The target is a CDI immunity protein domain-containing protein from Bacillales.

Target sequence: MDNEIYYVKDTQEKVKNMEAYYNTLGYGYFLEALNEFKNGKGFGIGYTSCYFATECTPNDEEYFGDTGVNFTTTPPVTGTEVHSIVDYKVFFEYLLKIAQEYLSIFPEDKLIVEGDLAQIKKRLGIEIRK

Starting antibody Fv, numbered sequentially along each chain: VH: EVQLQQSGAELVKPGSSVKISCKTSGDTSTSNYMNWVKQSHGKSLEWIGNINTDYGLARYNQKFKGKATLTVDKSSSTAYIQLNSLTSEDSAVYYCARQYNLRRYHRFQIIAYWGQGTTLTVSS VL: DIVMTQSPASLSASVGDTVTITCRASEFISRGVTWYQQKQGGSPQLLVYAASKLADAVPSRFSGSGSGTQFSLKINRLQPEDFGTYYCQHSLIPPLAFGGGTKLEIK

This is the structural model for those sequences.
């Protein structure tokens, strides 16, 4: 029981857990997380993290499949370790929302944030409609 | 493999400042943070702070705010610690150390690659 | 701030012995413990991360365990090269902090 992982199935609960992740990052870690994401790497601090499926192999303890992004939260924030796996589109759409909130407060970082977002979008293969 | 080369030993007077360098060579794809650690003779290791080597954002142990300033020169792959208003209590070995950015364990701040250390002696 | 309390401060042992060093965190840190070895005249070297994962090239006679607030480093069948000072560190969230160290000396 102590090391059991709970995999969230409900979409609204996954979104709540992504929100908790970015709230823990606050404004102080957002640029650093964004930089890691553009390099195909996850980021975490304290009791919460996210990582890409491409960072693991089937033999890794943290393996969760071949695609997606896994948002994790651990005790004591939750009763057990909780994993919320989302696809790249859901990941990126939520990231855009958080970036808008960040830029509303730190507009001087616009070029860095927009540049990183463009590279993340390209790396994840997310198409923009004309 | 990552390698860290620190500048040489310093002997300085009280009240002065010193700047210690740490040059990184090798593959840094697994590391975006340089940490600085103080080790006084006969005492444990103290974390001074870290700096993000891409953005230059520094975080400090509260004990060292005002004492230490962390900077990076990305073009030369060199990180710096400046220590101000030196006293004999600042005499120690100072290490630079890079985090091992292991993505699947990334919420842990794993310090994996250490420089050779720089001995600072502050004497009157 | 999270404080790491390490024990014992020193330990005398013979080649071939098995020793255990312990570390306690003042707050729950999950598996956020890193262990280092520092030989005389050298820099700290990573031994164990994430409480139980061995760093590259570390012999399997080293093992880490624990979760939450209580952690241990165990060294089986001590070799001459294992003598030195060992440190735990919480690696969860800045500010990071080290334990006080354990000097492992030959008996």
């Amino acid at each position: 029981m102590d090391n059991e992982i709970y995999y969230v199935k409900d979409t609204q609960e996954k979104v709540k857990n992504m929100e908790a992740y970015y709230n823990t990052l606050g404004y102080g870690y957002f640029l650093e997380a964004l930089n890691e994401f553009k390099n195909g790497k996850g980021f975490g601090i304290g009791y919460t993290s996210c990582y890409f499926a491409t960072e693991c192999t089937p033999n890794d303890e943290e393996y969760f499949g071949d695609t997606g992004v896994n948002f994790t939260t651990t005790p004591p924030v939750t009763g057990t370790e909780v994993h919320s796996i989302v696809d790249y589109k859901v990941f990126f759409e939520y990231l855009l929302k958080i970036a808008q909130e960040y830029l509303s407060i730190f507009p001087e970082d616009k070029l860095i944030v927009e540049g990183d977002l463009a590279q993340i979008k390209k790396r994840l293969g997310i198409e923009i409609r004309k | 493999e990552v390698q860290l080369q620190q500048s040489g030993a310093e002997l300085v007077k009280p009240g002065s400042s010193v700047k210690i360098s740490c040059k990184t060579s090798g593959d840094t794809s697994t590391s975006n943070y340089m940490n600085w650690v103080k080790q006084s003779h006969g005492k444990s290791l103290e974390w001074i702070g870290n700096i993000n080597t891409d953005y230059g954002l520094a975080r400090y142990n509260q004990k060292f705010k005002g004492k230490a300033t962390l900077t990076v020169d990305k073009s030369s792959s060199t990180a710096y610690i400046q220590l101000n208003s030196l006293t004999s209590e600042d005499s120690a070995v100072y290490y630079c150390a890079r985090q091992y950015n292991l993505r699947r364990y990334h919420r842990f701040q794993i310090i994996a690659y250490w420089g050779q250390g720089t001995t600072l002696t502050v004497s009157s | 701030d999270i404080v790491m309390t390490q024990s014992p401060a020193s330990l005398s042992a013979s080649v071939g012995d098995t020793v255990t060093i312990t570390c306690r965190a003042s707050e729950f840190i999950s598996r956020g413990v890193t262990w280092y070895q520092q030989k005389q005249g050298g820099s700290p070297q990573l031994l164990v991360y994430a409480a139980s994962k061995l760093a590259d090239a570390v012999p399997s006679r080293f093992s880490g365990s624990g979760s939450g607030t209580q952690f241990s480093l165990k060294i089986n069948r001590l070799q001459p090269e294992d003598f030195g000072t060992y440190y735990c560190q919480h690696s969860l969230i800045p500010p990071l902090a080290f334990g006080g160290g354990t000097k492992l000396e030959i008996k």

All structures and binding changes here come from computer predictions, not laboratory measurements.

## Trial 1: heavy 55, light 94

Heavy Tyr55→Asp replaces a ring lying against target Leu31, Asn35 and Ile112 and hydrogen-bonding to Asp116. Light Pro94→Leu replaces a marginal contact. With both, the binder is expected to bind far less tightly. No reliable pose emerges. Repulsion from target Asp116 is plausible, though either substitution could be responsible.

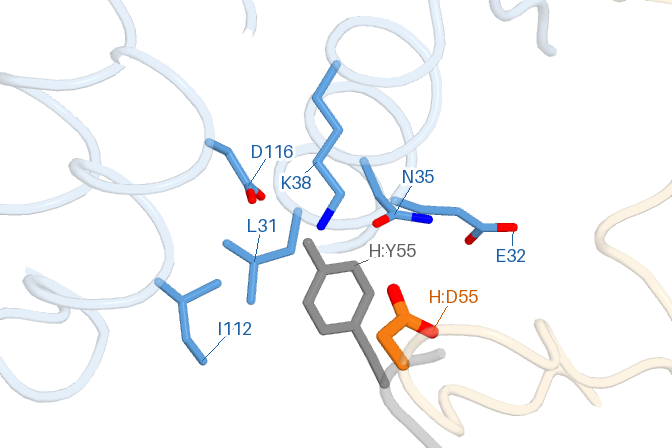
Heavy Tyr55→Asp near target Leu31, Asn35 and Asp116, with the old side chain gray, the new one orange and target residues blue. These views use one predicted model apiece and draw its polar contacts as dashes; the discussion ignores those that don't recur across predictions.

## Trial 2: heavy 101 and 106

Heavy Asn101→Arg alters a hydrogen-bond partner of target Glu36, and heavy His106→Tyr a ring against target Gly42, Phe43 and Tyr51. This variant is predicted to bind more avidly than the starting design, and becomes the current lead. Arg101 forms a salt bridge with Glu36, while Tyr106 keeps the ring contacts and hydrogen-bonds to target Glu55. Both may suit this acidic surface.

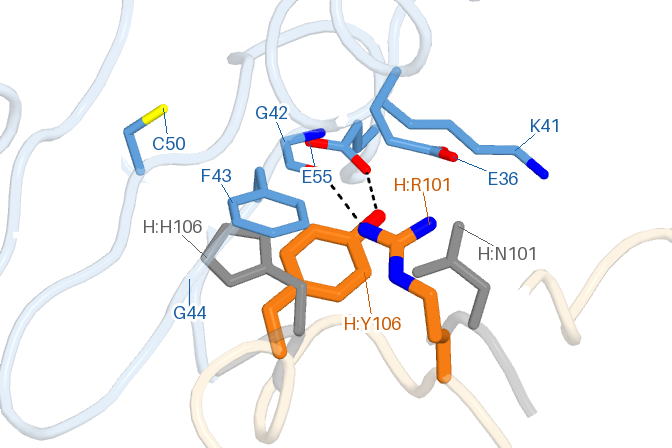
Heavy Asn101→Arg and His106→Tyr near target Glu36, Phe43 and Glu55.

## Trial 3: heavy 52

Heavy Asn52→Tyr changes a residue hydrogen-bonded to target Glu32. The predicted interaction gains greatly in strength, making this the current lead. Tyr52 lies along target Glu32, Asn35 and Glu36, hydrogen-bonding to the first's backbone and to the other two. The larger side chain probably covers more of this helix while satisfying its polar groups.

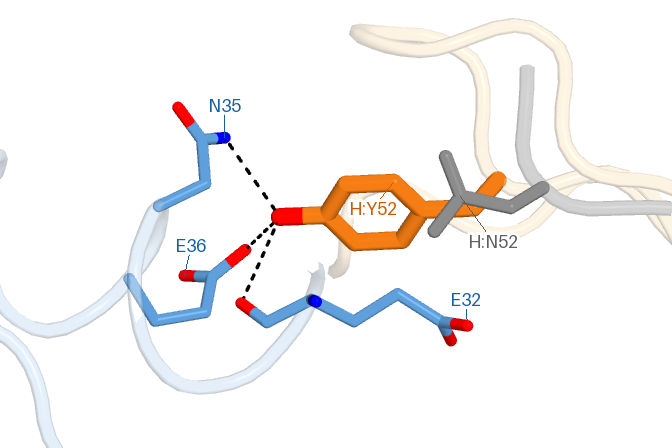
Heavy Asn52→Tyr beside target Glu32, Asn35 and Glu36.

## Trial 4: heavy 107

Heavy Arg107→Gly removes a side chain resting against target Gly44 through Tyr47 and Thr74. Compared with the current lead, the binder shows essentially no change in predicted affinity, so the lead stays. Gly107 hydrogen-bonds to target Gly46 backbone to backbone, suggesting that the long side chain is dispensable.

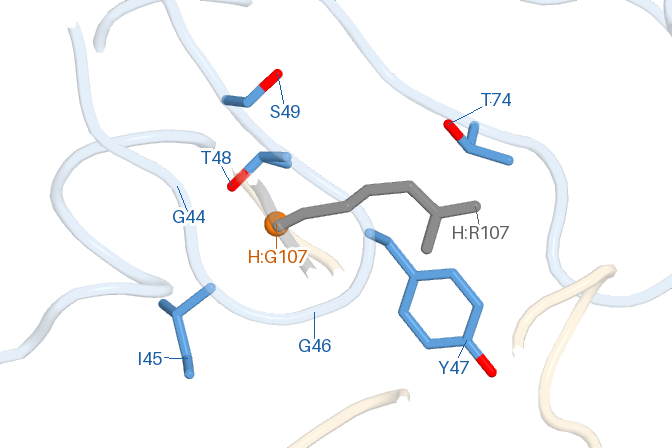
Heavy Arg107→Gly near target Gly44, Gly46 and Thr74.

## Trial 5: heavy 55, light 31

Heavy Tyr55→Arg exchanges the ring beside target Leu31, Asn35 and Asp116, while light Arg31→Lys alters a residue without a lasting contact. The pair leaves modelled binding about as it is and is not kept. Arg55 forms a salt bridge with Asp116 but approaches target Lys38, so attraction and repulsion may cancel.

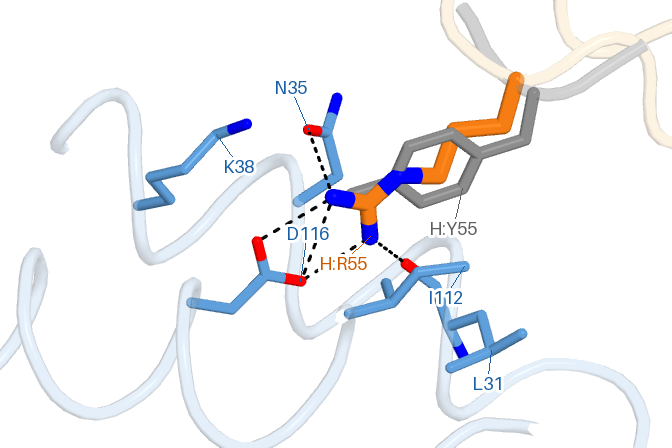
Heavy Tyr55→Arg near target Asn35, Lys38 and Asp116.

## Trial 6: heavy 59, light 28

Heavy Arg59→Leu removes a salt bridge to target Glu32 and contacts with Gly28 and Tyr29. Light Phe28→Met replaces a ring against target Tyr47 and Pro76. With these, the binder is expected to bind less tightly, and the lead stands. Leu59 only grazes Tyr29, and Met28 keeps just a backbone hydrogen bond to Tyr47. Either loss could matter.

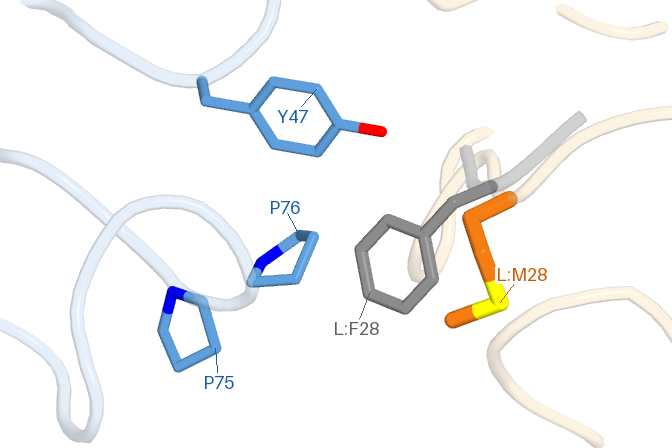
Light Phe28→Met near target Tyr47, Pro75 and Pro76.

## Trial 7: heavy 103 and 107

Heavy Arg103→Pro gives up salt bridges to target Asp60 and Glu62, and heavy Arg107→Ser shortens the side chain along target Gly44 through Tyr47. This variant is predicted to bind about as well as the current lead, which stays. Pro103 nestles against target Tyr51, Glu55, Cys56 and Glu62, perhaps offsetting the lost salt bridges. Ser107 makes only slight contact.

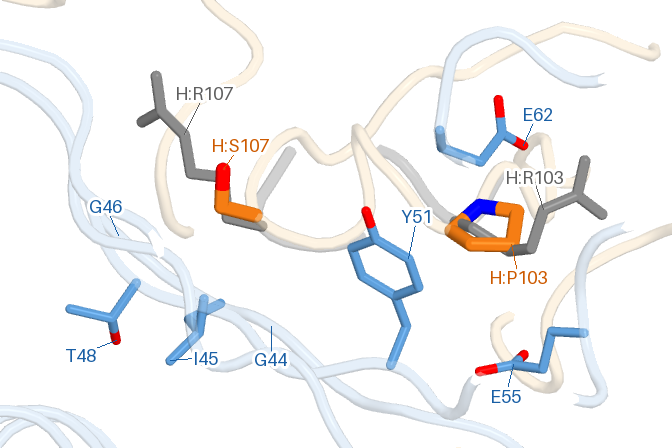
Heavy Arg103→Pro and Arg107→Ser near target Gly46, Tyr51 and Glu55.

## Trial 8: heavy 101 and 102

Heavy Arg101→Pro removes the salt bridge to target Glu36, and heavy Leu102→Ile changes a residue with no consistent contact. The predicted interaction roughly keeps its strength, and the lead is unchanged. Neither new residue engages the target steadily. Arg101 may contribute little overall, possibly because it also sits near positively charged target Lys41.

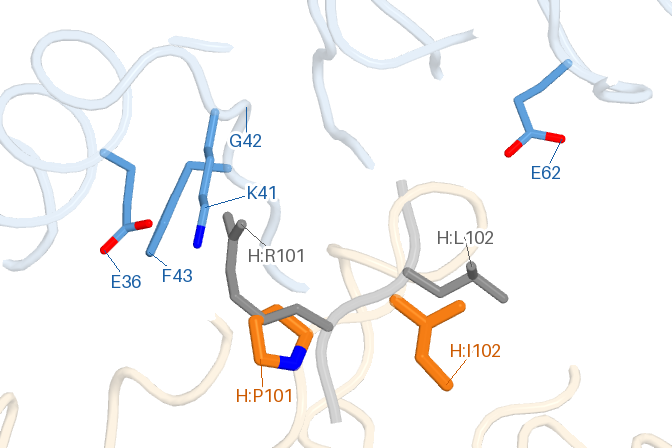
Heavy Arg101→Pro and Leu102→Ile near target Glu36 and Lys41.

## Trial 9: heavy 52, light 28

Heavy Tyr52→Phe deletes the hydroxyl at target Glu32, Asn35 and Glu36, while light Phe28→Leu removes the ring against target Tyr47 and Pro76. Compared with the current lead, the binder shows a predicted loss of affinity and is dropped. Phe52 still touches the helix but makes no hydrogen bonds, and Leu28 retains only its backbone bond. The hydroxyl, the light-chain ring or both probably matter.

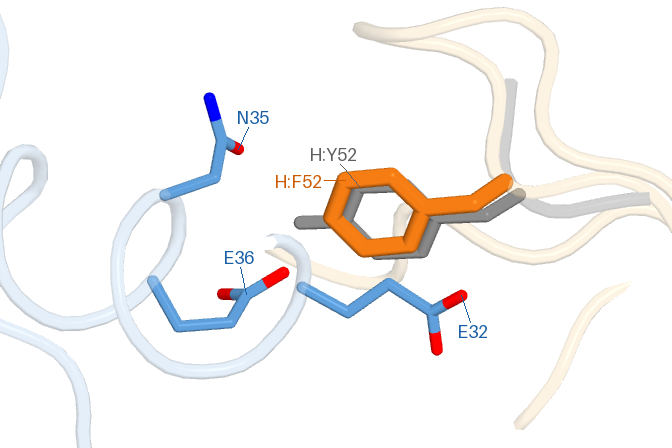
Heavy Tyr52→Phe beside target Glu32, Asn35 and Glu36.

## Trial 10: heavy 103 and 104

Heavy Arg103→Pro and Arg104→Gly remove salt bridges to target Asp60, Glu61 and Glu62. Together they strengthen modelled binding, giving a new current lead. Pro103 rests against target Tyr51, Glu55 and Cys56, while Gly104 makes little contact. Nearby, heavy Tyr105 meets target Glu62 and light Lys53 pairs with Glu61. Proline's rigidity and glycine's freedom may help the loop settle, though the contacts alone do not establish this.

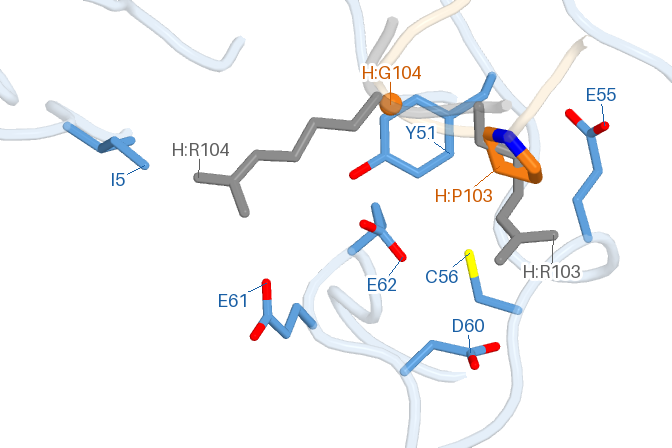
Heavy Arg103→Pro and Arg104→Gly near target Tyr51, Glu55, Cys56 and Glu62.

## Trial 11: heavy 54 and 106

Heavy Asp54→Thr alters a hydrogen-bond partner of target Asn35, and heavy Tyr106→Arg replaces the ring against target Gly42, Phe43, Tyr51 and Glu55. With both, the binder is expected to bind less tightly, so the lead holds. Thr54 preserves its hydrogen bond. Arg106 forms a salt bridge with Glu55 but loses Tyr51 and nears target Lys41, making it the likelier, though unproven, cause.

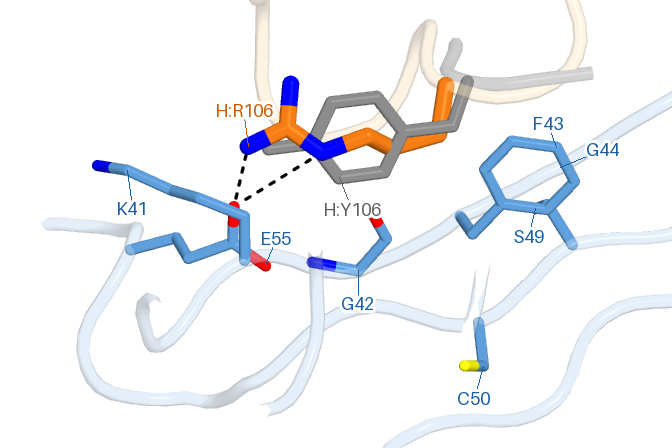
Heavy Tyr106→Arg near target Lys41, Phe43 and Glu55.

## Trial 12: heavy 59 and 106

Heavy Arg59→Ser shortens the side chain reaching target Gly28, Tyr29 and Glu32, while heavy Tyr106→Asn removes the ring spanning target Phe43, Tyr51 and Glu55. This variant is predicted to bind less avidly than the current lead and is set aside. Ser59 has no stable contact. Asn106 keeps Phe43 and bonds to the backbone of target Gly44 and Cys50, but loses Tyr51 and Glu55. Both may be too short.

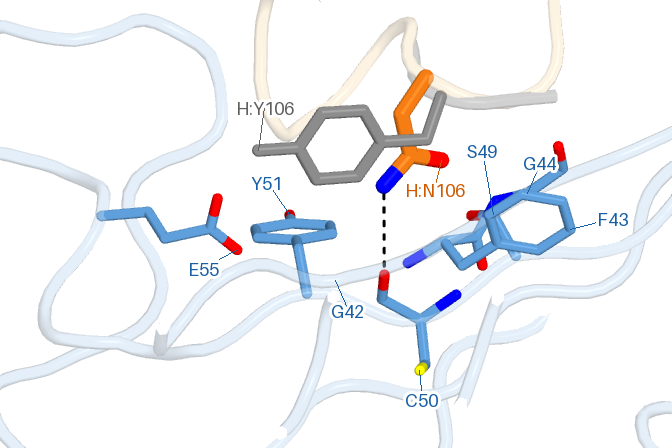
Heavy Tyr106→Asn near target Phe43, Gly44 and Cys50.

## Trial 13: heavy 55 and 57

Heavy Tyr55→Phe removes hydrogen bonds to target Asn35 and Asp116, and heavy Leu57→Ile reshapes a contact with target Glu32. The predicted interaction keeps about the same strength, and the lead remains. Phe55 lies against target Leu31, Glu32 and Asn35, while Ile57 just brushes Glu32. The hydroxyl here seems optional.

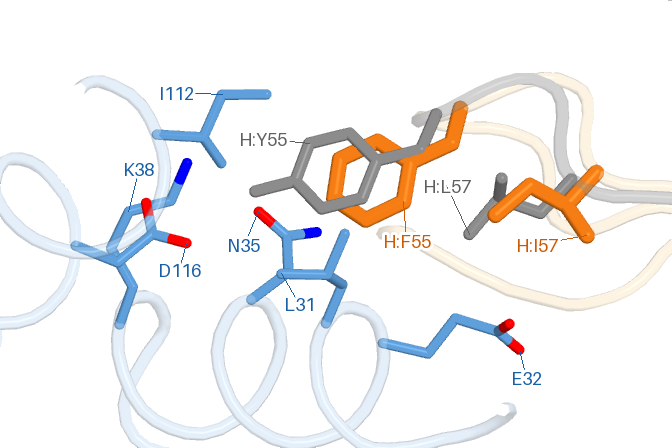
Heavy Tyr55→Phe and Leu57→Ile near target Leu31, Glu32 and Asn35.

## Trial 14: heavy 103

Heavy Pro103→Glu replaces the residue tucked against target Tyr51, Glu55 and Cys56. Compared with the current lead, the binder shows a predicted loss of affinity and is not kept. Glu103 only skims Glu55. It probably sacrifices proline's fit while bringing negative charge to an acidic patch.

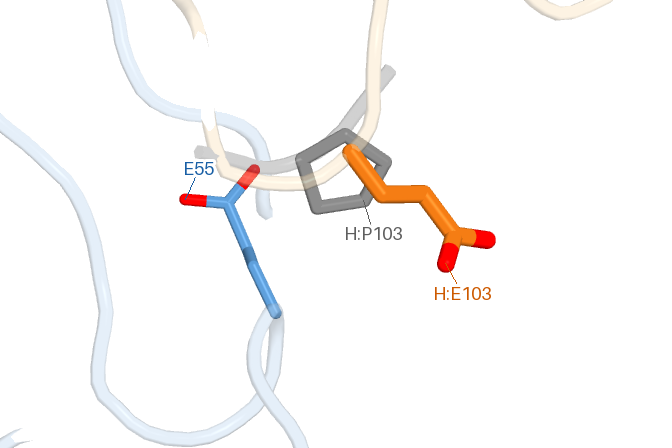
Heavy Pro103→Glu near target Glu55, with the old binder laid onto the new pose.

## The final design and what the target favors

The best design comes from trial 10 and carries heavy Asn52→Tyr, Asn101→Arg, Arg103→Pro, Arg104→Gly and His106→Tyr. It is predicted to bind far more tightly than the start, with a confidently modelled interface.

Final sequence: VH: EVQLQQSGAELVKPGSSVKISCKTSGDTSTSNYMNWVKQSHGKSLEWIGNIYTDYGLARYNQKFKGKATLTVDKSSSTAYIQLNSLTSEDSAVYYCARQYRLPGYYRFQIIAYWGQGTTLTVSS VL: DIVMTQSPASLSASVGDTVTITCRASEFISRGVTWYQQKQGGSPQLLVYAASKLADAVPSRFSGSGSGTQFSLKINRLQPEDFGTYYCQHSLIPPLAFGGGTKLEIK

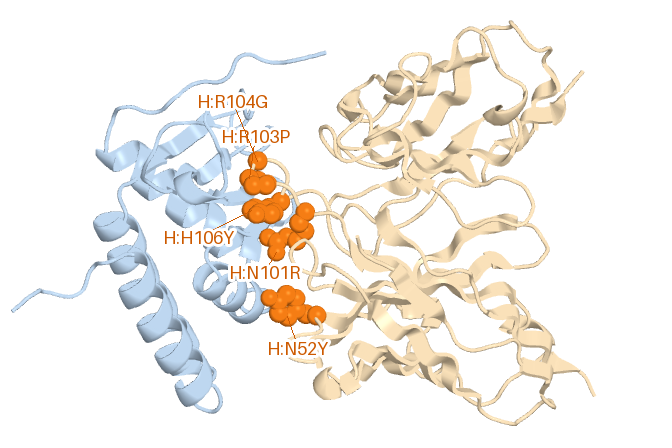
The whole final complex, with the target pale blue, the binder pale orange and side chains that differ from the start as orange spheres.

The predictions most clearly favor tyrosine at heavy 52, offering a ring and hydrogen bonds to the target helix at Glu32, Asn35 and Glu36. They also favor heavy Tyr106 against target Phe43, Tyr51 and Glu55, heavy Arg59 reaching target Glu32, and light Phe28 against target Tyr47 and Pro76, although these were only changed in pairs. Heavy Pro103 with Gly104 is preferred over two arginines, so more salt bridges need not help.

Heavy 101 and 107 tolerate small side chains, and heavy 55 accepts tyrosine, phenylalanine or arginine. The predictions argue against shortening heavy 59, against losing the rings at heavy 106 and light 28, and against acidic side chains facing the target's own, at heavy 103 and possibly heavy 55.